# Substitutions in an antibody Fv against a HEAT repeat protein

The target was a HEAT repeat domain-containing protein from Desulfobacterales.

Target sequence: MHRTTKNDPFGNLMDWGPVLDILGELADDGKLTKYQPGLIRILRYKGNWQLREEALKRVGEVQEPSDELILQVIDILDDDNIYYDARILAGNALVQLLKNLPDNYNHEISTAVQKVIDKHRKIPQPRFFKNALEYFHSELRQTPLFMN

Starting Fv, with heavy and light chains each numbered sequentially: VH: EVQLQESGPSLVKPSQTLSLTCSVTGDSVTRNLWSWIRKFPGNKLEYMGYILFGGLTFYHPSLKSRISITRDTSKNQYYLQLNSVTTEDTATYYCARIPYDYWGQGTSVTVSS VL: DIVLTQSPATLSVTPGDSVSLSCRASQSVHNFLHWYQQKSHESPRLLIKYATTLESGIPSRFSGSGSGTDFTLSINSVETEDFGMYFCQQLQENPDTFGGGTKLEIK

Co-folded model of the target and the binder:
Amino acid sequence: MHRTTKNDPFGNLMDWGPVLDILGELADDGKLTKYQPGLIRILRYKGNWQLREEALKRVGEVQEPSDELILQVIDILDDDNIYYDARILAGNALVQLLKNLPDNYNHEISTAVQKVIDKHRKIPQPRFFKNALEYFHSELRQTPLFMN
Amino acid sequence: EVQLQESGPSLVKPSQTLSLTCSVTGDSVTRNLWSWIRKFPGNKLEYMGYILFGGLTFYHPSLKSRISITRDTSKNQYYLQLNSVTTEDTATYYCARIPYDYWGQGTSVTVSS
Amino acid sequence: DIVLTQSPATLSVTPGDSVSLSCRASQSVHNFLHWYQQKSHESPRLLIKYATTLESGIPSRFSGSGSGTDFTLSINSVETEDFGMYFCQQLQENPDTFGGGTKLEIK
């Protein structure tokens, strides 16, 4: 059982109803930025796909995203074992997060993003996912991360 | 729970524009991909197109010259506009979320003089 | 366009029978093929996604198999609520296309 902390108020993820309530309240109040460690823990939790998807819908709203949060979202987009609709949510969240980065950010993130895009251009994908990936790539090229 | 509901006229005259609305609850039209599909008399289903996040659209090549899919994010709705209809556009029209796990109930449209 | 050919066009069975429905693609669609059920006056209902994955809430008597060009939907021990139309759909290539359907009807 996970105890709540200052930056992780969500508690036991097996009790997901209360977790969803807390997530919704924090997101609606614009307070997610403080609770990134909790969001990362939810995104890593493989025991409830609905909980992960609800977090993916809101995580892009984080204003000062950590590298760990961004890399966790990238990992979901990259994971061939996750349903395409969840990966699409991750791609959209990634675009939102990278628009919130300061101009002098970490080069590791740009390398990780480019690797994911290059990998998924080389393997068979359904047409709708290919179209989503091209949209994400186009939007990401317009962020400070990829502007020269 | 995601729900989709089509609305619009049941009768349209040839050469006019068919306009349909899909109202979405339980999800946002700014997330995911939102499509229109139609079913002709005789049980033939046809994908028409979809709208993706930032408003980018993808259309069936045979409809591209006369189809428009748009959205209103404040109303959480997306729309089908099909120009210059003929009797061959008579069908039941569905809205559906890609990858097609949620469908509306369908709305029957007849094109007749 | 990728053509999906479904066979048979009509399949008459008694409840309790097991059946297989065929969908053949004119070129490879890998595993990007869905199966739908549509009853009279209802919208399509997703049964099987990506050739073999059972959609949540669909009874386990439904299963899908195949890849590439040849796909099968199987119903083990047909129940009375299973009668209706069955469609396959490919998601490999624009435009997405549907098969012509198989009508499953009571004998």

All structures and binding changes described here were predicted by computer, and none was measured at the bench.

## 1. Heavy D27G and heavy Y50K

With heavy D27G and Y50K, predicted binding came out far weaker than for the starting design, which remained the reference. Heavy D27 had made no lasting target contact, whereas heavy Y50 had rested against target F128 and hydrogen-bonded to target N131. The mutant could not be placed reliably. Losing the tyrosine's ring and hydroxyl was a plausible cause, although glycine may also have loosened CDR-H1.

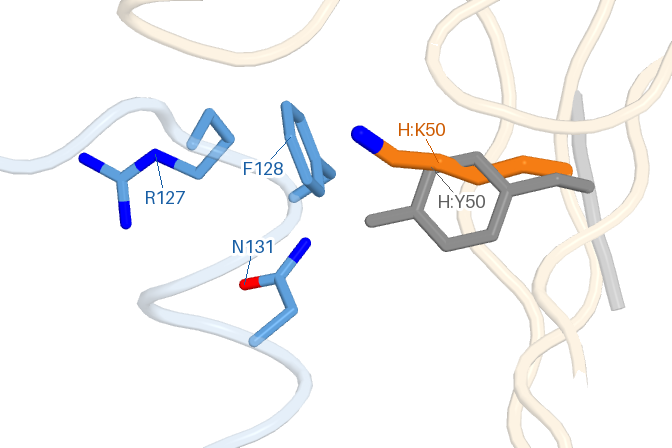
Heavy Y50K, laid onto the earlier pose, with the old side chain gray, the new one orange and target R127, F128 and N131 blue. In every panel, a dashed line is a polar contact in that particular model; some don't hold up in repeat predictions, and the text doesn't count them.

## 2. Heavy Y50H and heavy F53T

Heavy Y50H with F53T was predicted to impair binding severely and was dropped. In the reference, heavy F53 lay against target I88, N92, Y135 and F136, a largely hydrophobic helical surface, while heavy Y50 met target F128 and N131. No dependable binding mode emerged, perhaps because two smaller, more polar side chains could not cover these surfaces.

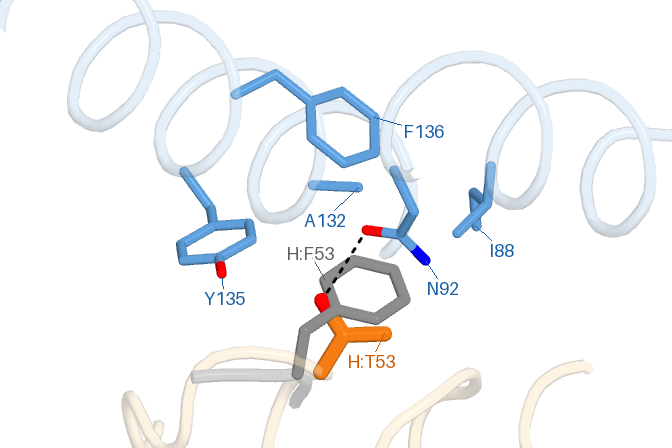
Heavy F53T with target I88, N92, A132, Y135 and F136.

## 3. Heavy P99E and light N94P

The prediction for heavy P99E with light N94P was a large setback, so the reference stood. Heavy P99 had contacted target D85 and F128, and light N94 had only grazed target R127. The mutant's position was uncertain. Glutamate may have been repelled by target D85, and moving prolines out of one loop and into another could have reshaped both.

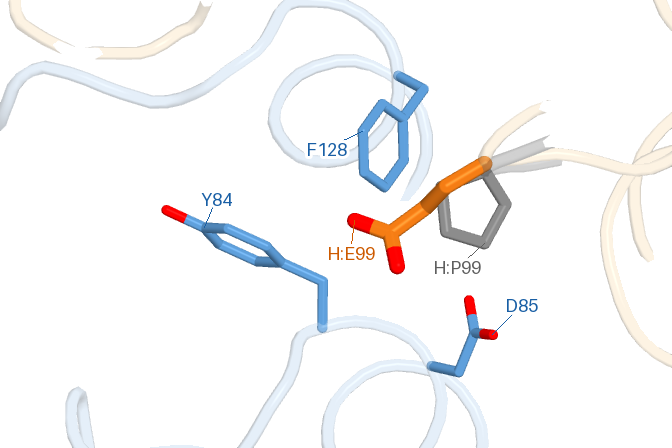
Heavy P99E with target Y84, D85 and F128.

## 4. Heavy P99R and light Y50I

The modelled affinity of the heavy P99R, light Y50I mutant sank far below the reference, and it was discarded. The substitutions removed the proline beside target D85 and F128 and the ring against target Y84, and no trustworthy complex was obtained. Neither charge had fared well at heavy 99, suggesting that proline's compact shape mattered, though each mutant carried a second change.

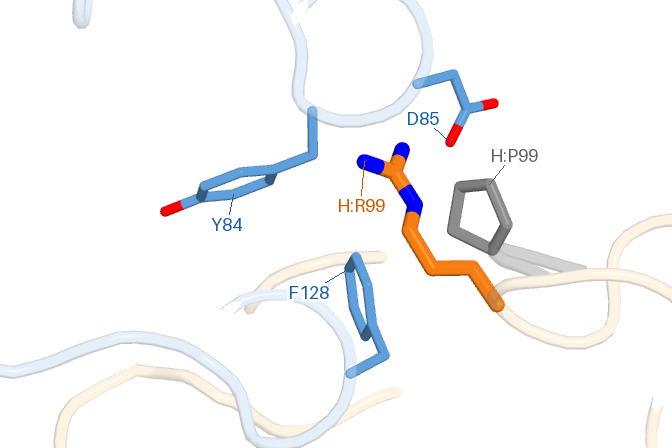
Heavy P99R with target Y84, D85 and F128.

## 5. Heavy R31L and light N94D

Heavy R31L with light N94D appeared to leave predicted affinity higher, and this mutant became the reference. Leucine kept the contact with target K57 without bringing a positive charge beside it. Light D94 settled against target R127, which asparagine had only brushed, and heavy L33 gained contact with target F128. Better charge matching at either site could have explained the gain.

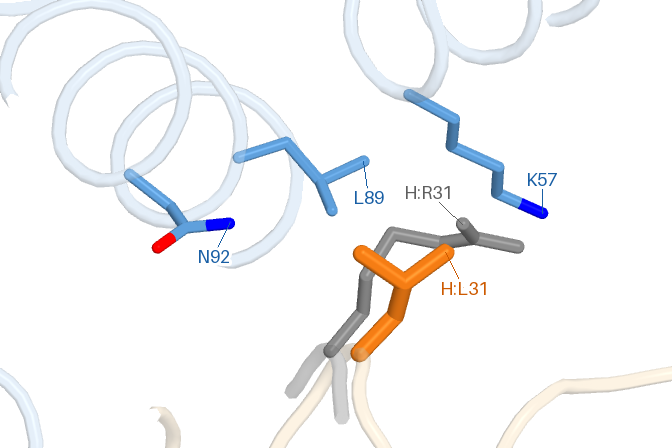
Heavy R31L with target K57, L89 and N92.

## 6. Heavy F53A and heavy I98F

With heavy F53A and I98F, computed binding came out far weaker than for the reference, and neither was kept. Alanine lost the ring's contacts with target I88, N92, Y135 and F136, while heavy F98 still met target F128. Heavy L33 also left target I88, heavy P99 left target F128, and heavy D101 no longer sat near target D85. Removing bulk in one place and adding it in another apparently shifted the Fv.

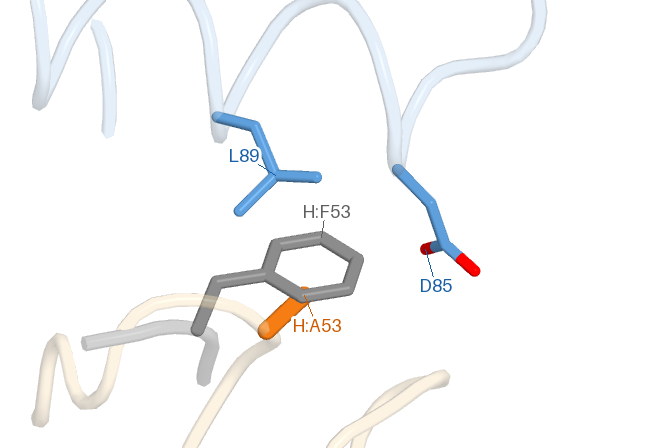
Heavy F53A, with the old binder laid onto the new pose, near target D85 and L89.

## 7. Heavy F53I and light D94Y

Heavy F53I with light D94Y was expected to impair binding and was set aside. Isoleucine reached target N92 and F136 but no longer I88 or Y135, suggesting that a branched aliphatic group could not match the ring's breadth. Light Y94 still lay against target R127 but offered it no opposite charge.

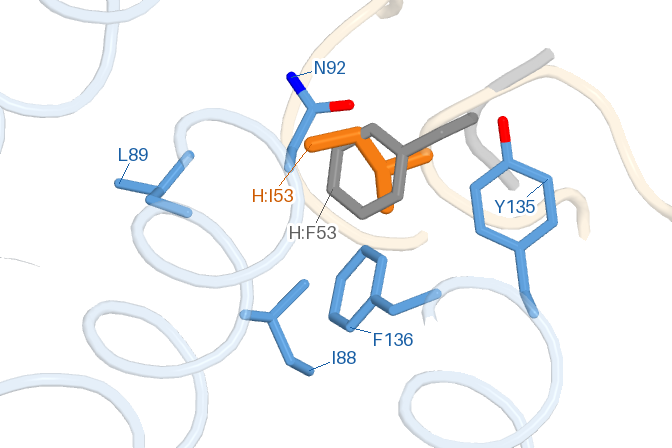
Heavy F53I with target I88, L89, N92, Y135 and F136.

## 8. Heavy N32G and heavy L33F

Heavy N32G with L33F amounted to a predicted setback, leaving the reference unchanged. Glycine gave up a marginal contact with target L89. Heavy F33 kept target I88 but exchanged target F128 for A132. A more flexible loop or a poorer fit of the larger side chain may have been responsible.

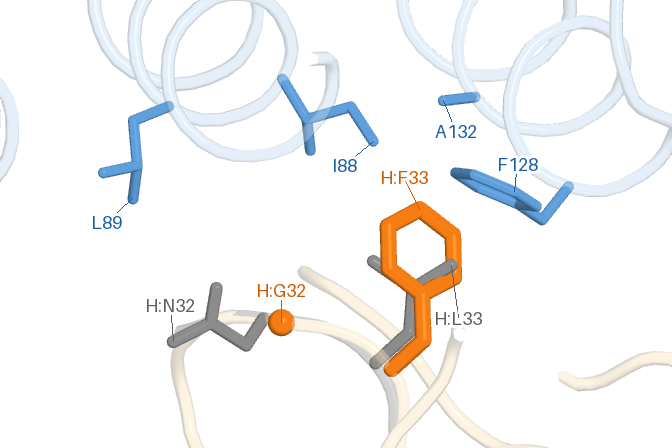
Heavy L33F and N32G with target I88, L89, F128 and A132.

## 9. Light F32Y and light E93S

The predicted affinity of the light F32Y, E93S mutant fell far below the reference, and it was not pursued. Tyrosine retained the contacts with the target's P124, Q125 and P126 loop, added packing against target Y84, and hydrogen-bonded to both Y84 and the P124 backbone. Light 93 skimmed target R127 before and after. These contacts did not explain the loss.

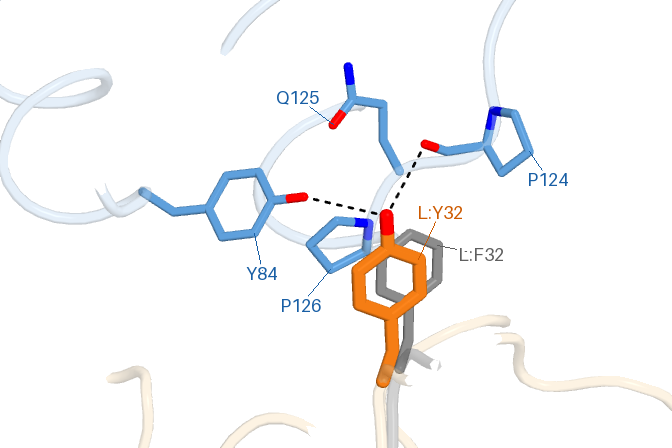
Light F32Y with target Y84, P124, Q125 and P126.

## 10. Heavy N32R and heavy L52I

It seemed that heavy N32R with L52I left computed affinity higher, and both entered the reference. Where asparagine had scarcely reached target L89, arginine formed a salt bridge with target E53, although it also approached the positive target K57. Heavy I52 traded leucine's contact with target Y135 for a faint one with A132. The salt bridge was a plausible source of the gain, but the substitutions were not tested separately.

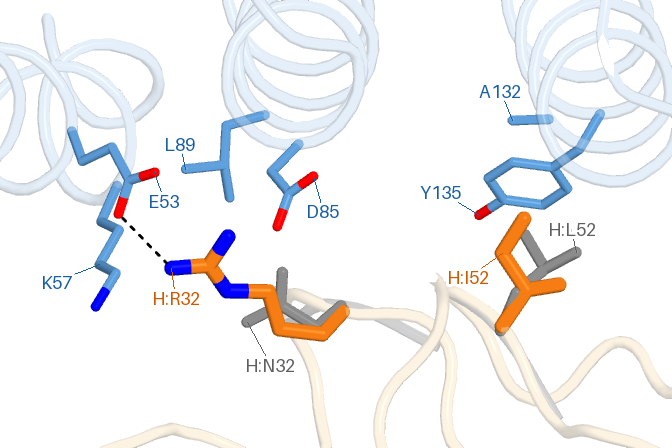
Heavy N32R and L52I with target E53, K57, D85, L89, A132 and Y135.

## 11. Heavy L31Y and heavy I52L

With heavy L31Y and I52L, predicted binding came out about equal to the reference, which was retained. Tyrosine lay against target K57 as leucine had, and the restored heavy L52 regained target Y135. Either both positions tolerated these exchanges or their effects cancelled.

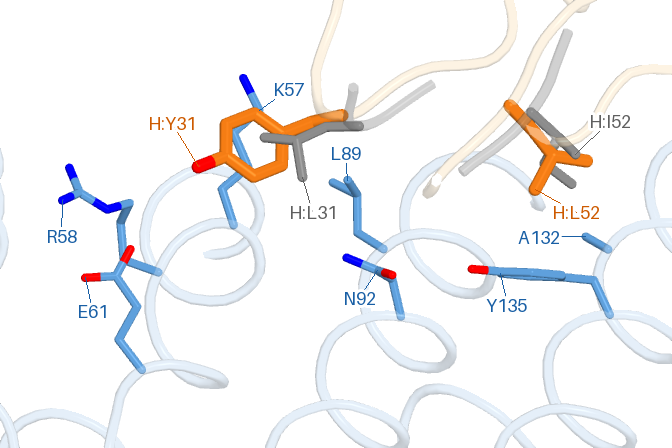
Heavy L31Y and I52L with target K57, R58, E61, L89, N92, A132 and Y135.

## 12. Heavy Y50F and light F32L

Heavy Y50F with light F32L was predicted to impair binding and was not adopted. Without its hydroxyl, heavy F50 touched target F128 and N131 but lost the hydrogen bond to N131. Light L32 kept target Q125 and P126 but lost P124. Target R127 gained a hydrogen bond from heavy Y47 and a salt bridge from light D94, apparently too little to compensate.

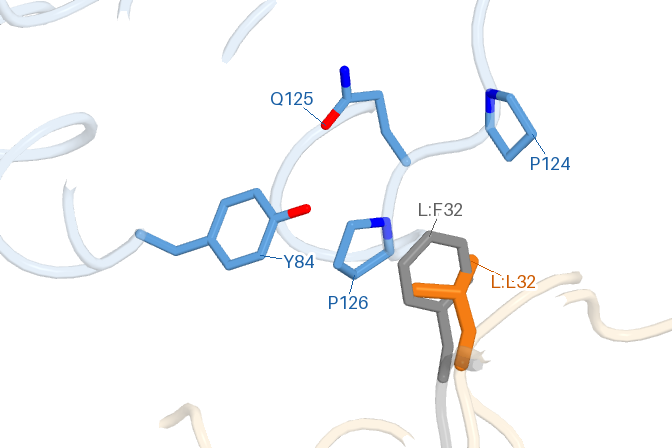
Light F32L with target Y84, P124, Q125 and P126.

## 13. Heavy R32Y and light L91D

The computed result for heavy R32Y with light L91D was a setback, and the reference held. Tyrosine replaced the salt bridge to target E53 with a hydrogen bond to target K57 and packing against K57, D85 and L89. Heavy L31 gained target L89, while heavy P99 lost target D85. Light D91 preserved the backbone hydrogen bond to target R127 and the contact with F128, but put a carboxylate beside that nonpolar ring. Either this mismatch or the missing salt bridge could have outweighed the added contacts.

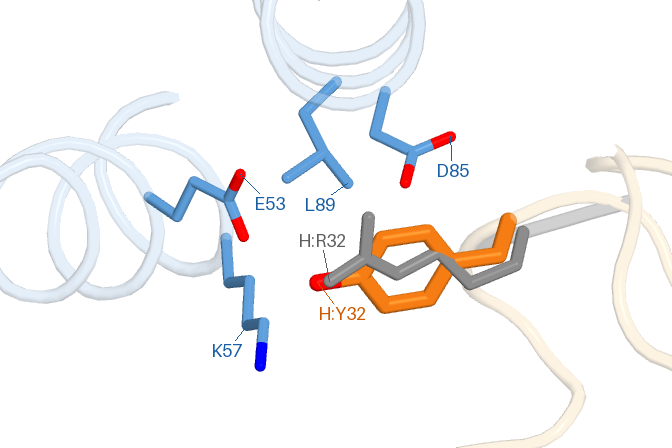
Heavy R32Y with target E53, K57, D85 and L89.

## 14. Heavy L31K and heavy D101L

The modelled affinity of the heavy L31K, D101L mutant rose above that of the reference, which it replaced. Despite its charge, lysine stayed against target K57 and added a hydrogen bond to its backbone. Heavy L101 made no persistent target contact, but the substitution removed an acid from the vicinity of target D85. Heavy R32 also gained contact with target L89. Relieved repulsion and the new contacts may each have contributed.

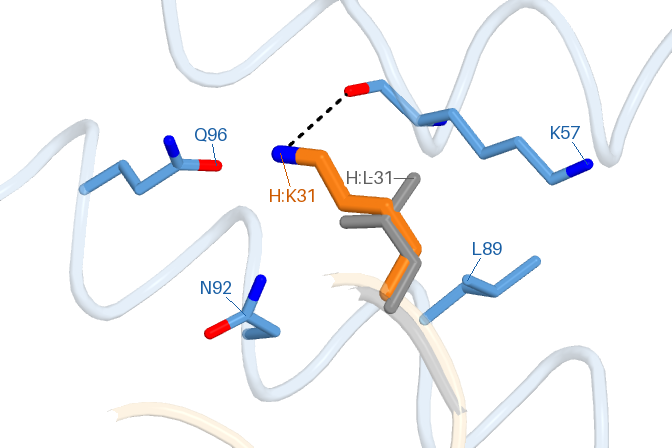
Heavy L31K with target K57, L89, N92 and Q96.

## 15. Heavy D27Y and light D94G

Heavy D27Y with light D94G appeared to leave predicted affinity far lower, so both aspartates stayed. In the current reference, heavy D27 formed a salt bridge with target K57, which tyrosine reduced to simple packing. Light D94 had lain against target R127 and hydrogen-bonded to N131, whereas glycine hardly reached R127. Heavy R32 moved away from target K57 and paired with target D85, which lost its salt bridge to heavy R97. The two acids may have helped organize this charge network.

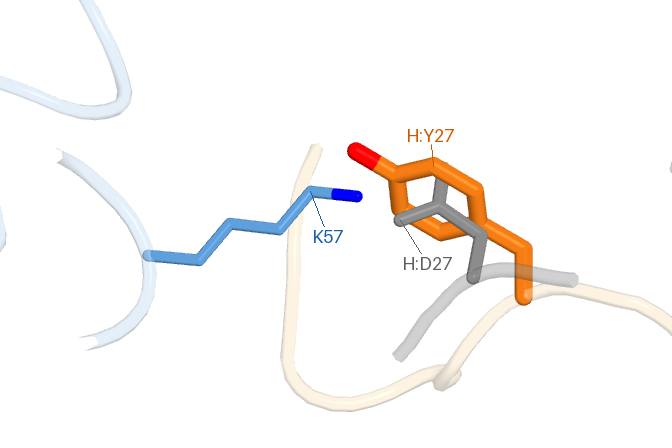
Heavy D27Y with target K57.

## 16. Heavy R32K and light F32M

With heavy R32K and light F32M, computed binding came out far weaker, and the reference was kept. Lysine reproduced arginine's salt bridge to target E53, its contact with L89 and its proximity to K57. Methionine held target Q125 and P126 but, like leucine earlier, missed P124. Heavy P99 also lost target D85. These modest differences did not readily account for so large a drop.

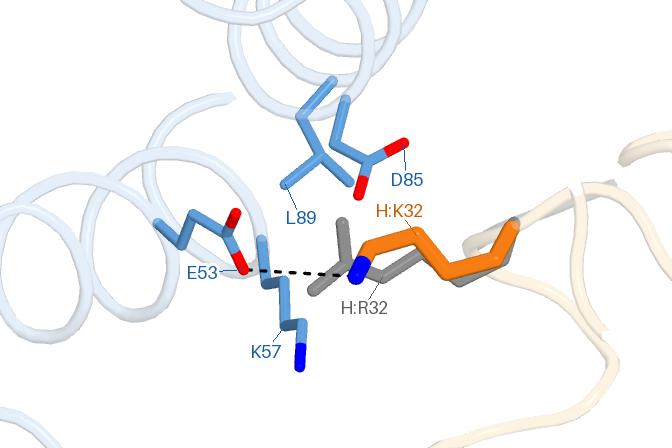
Heavy R32K with target E53, K57, D85 and L89.

## 17. Heavy R32T and heavy I98Y

Heavy R32T with I98Y was predicted to impair binding greatly and was rejected. Threonine lost the salt bridge to target E53 and only grazed L89. Heavy Y98 still met target F128, but heavy L33 lost that residue, and light D94 lost its hydrogen bond to target N131. As in mutant 6, a ring at heavy 98 coincided with losses elsewhere, possibly through crowding.

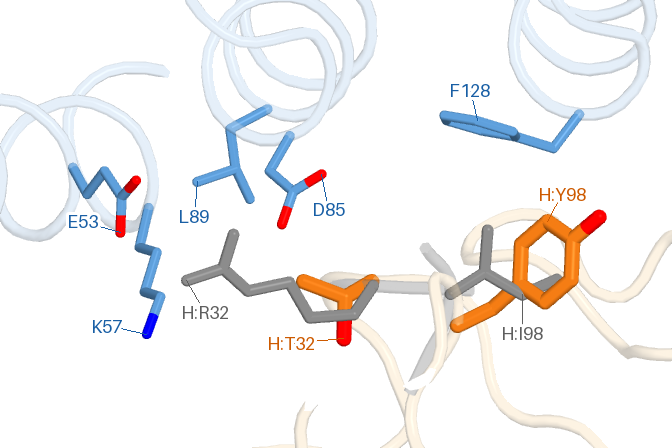
Heavy R32T and I98Y with target E53, K57, D85, L89 and F128.

## The final design and what the predictions favored

Mutant 14 was the best overall, with a confidently modelled interface and far better predicted binding than the start. Its net substitutions were heavy R31K, N32R, L52I and D101L, and light N94D.

Final sequence: VH: EVQLQESGPSLVKPSQTLSLTCSVTGDSVTKRLWSWIRKFPGNKLEYMGYIIFGGLTFYHPSLKSRISITRDTSKNQYYLQLNSVTTEDTATYYCARIPYLYWGQGTSVTVSS VL: DIVLTQSPATLSVTPGDSVSLSCRASQSVHNFLHWYQQKSHESPRLLIKYATTLESGIPSRFSGSGSGTDFTLSINSVETEDFGMYFCQQLQEDPDTFGGGTKLEIK

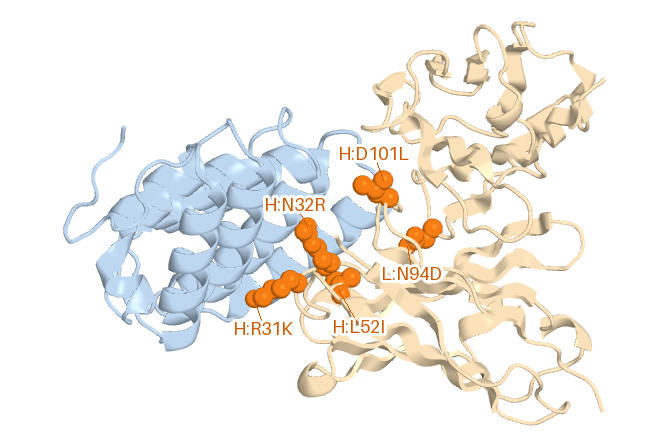
The whole final complex, with the target pale blue, the binder pale orange and side chains that differ from the start as orange spheres.

Because substitutions always came in pairs, preferences at single positions remained inferences. The predictions favored phenylalanine at heavy 53 against target I88, N92, Y135 and F136, and tyrosine at heavy 50 to hydrogen-bond with target N131. Around target F128 they favored the nonaromatic, hydrophobic heavy L33, I98 and P99 and light L91. Light F32 suited the target's P124 to P126 loop, with light Y50 against target Y84.

Around this core, they favored complementary charges: heavy R32 for target E53, heavy D27 for target K57, heavy R97 for target D85 and light D94 near target R127. Heavy 31 and 52 seemed more permissive. They disfavored mutants with smaller side chains at heavy 53, rings at heavy 33 or 98, charges at heavy 99 or light 91, or any tested replacement of light F32, and they hinted that acids were best kept away from target D85.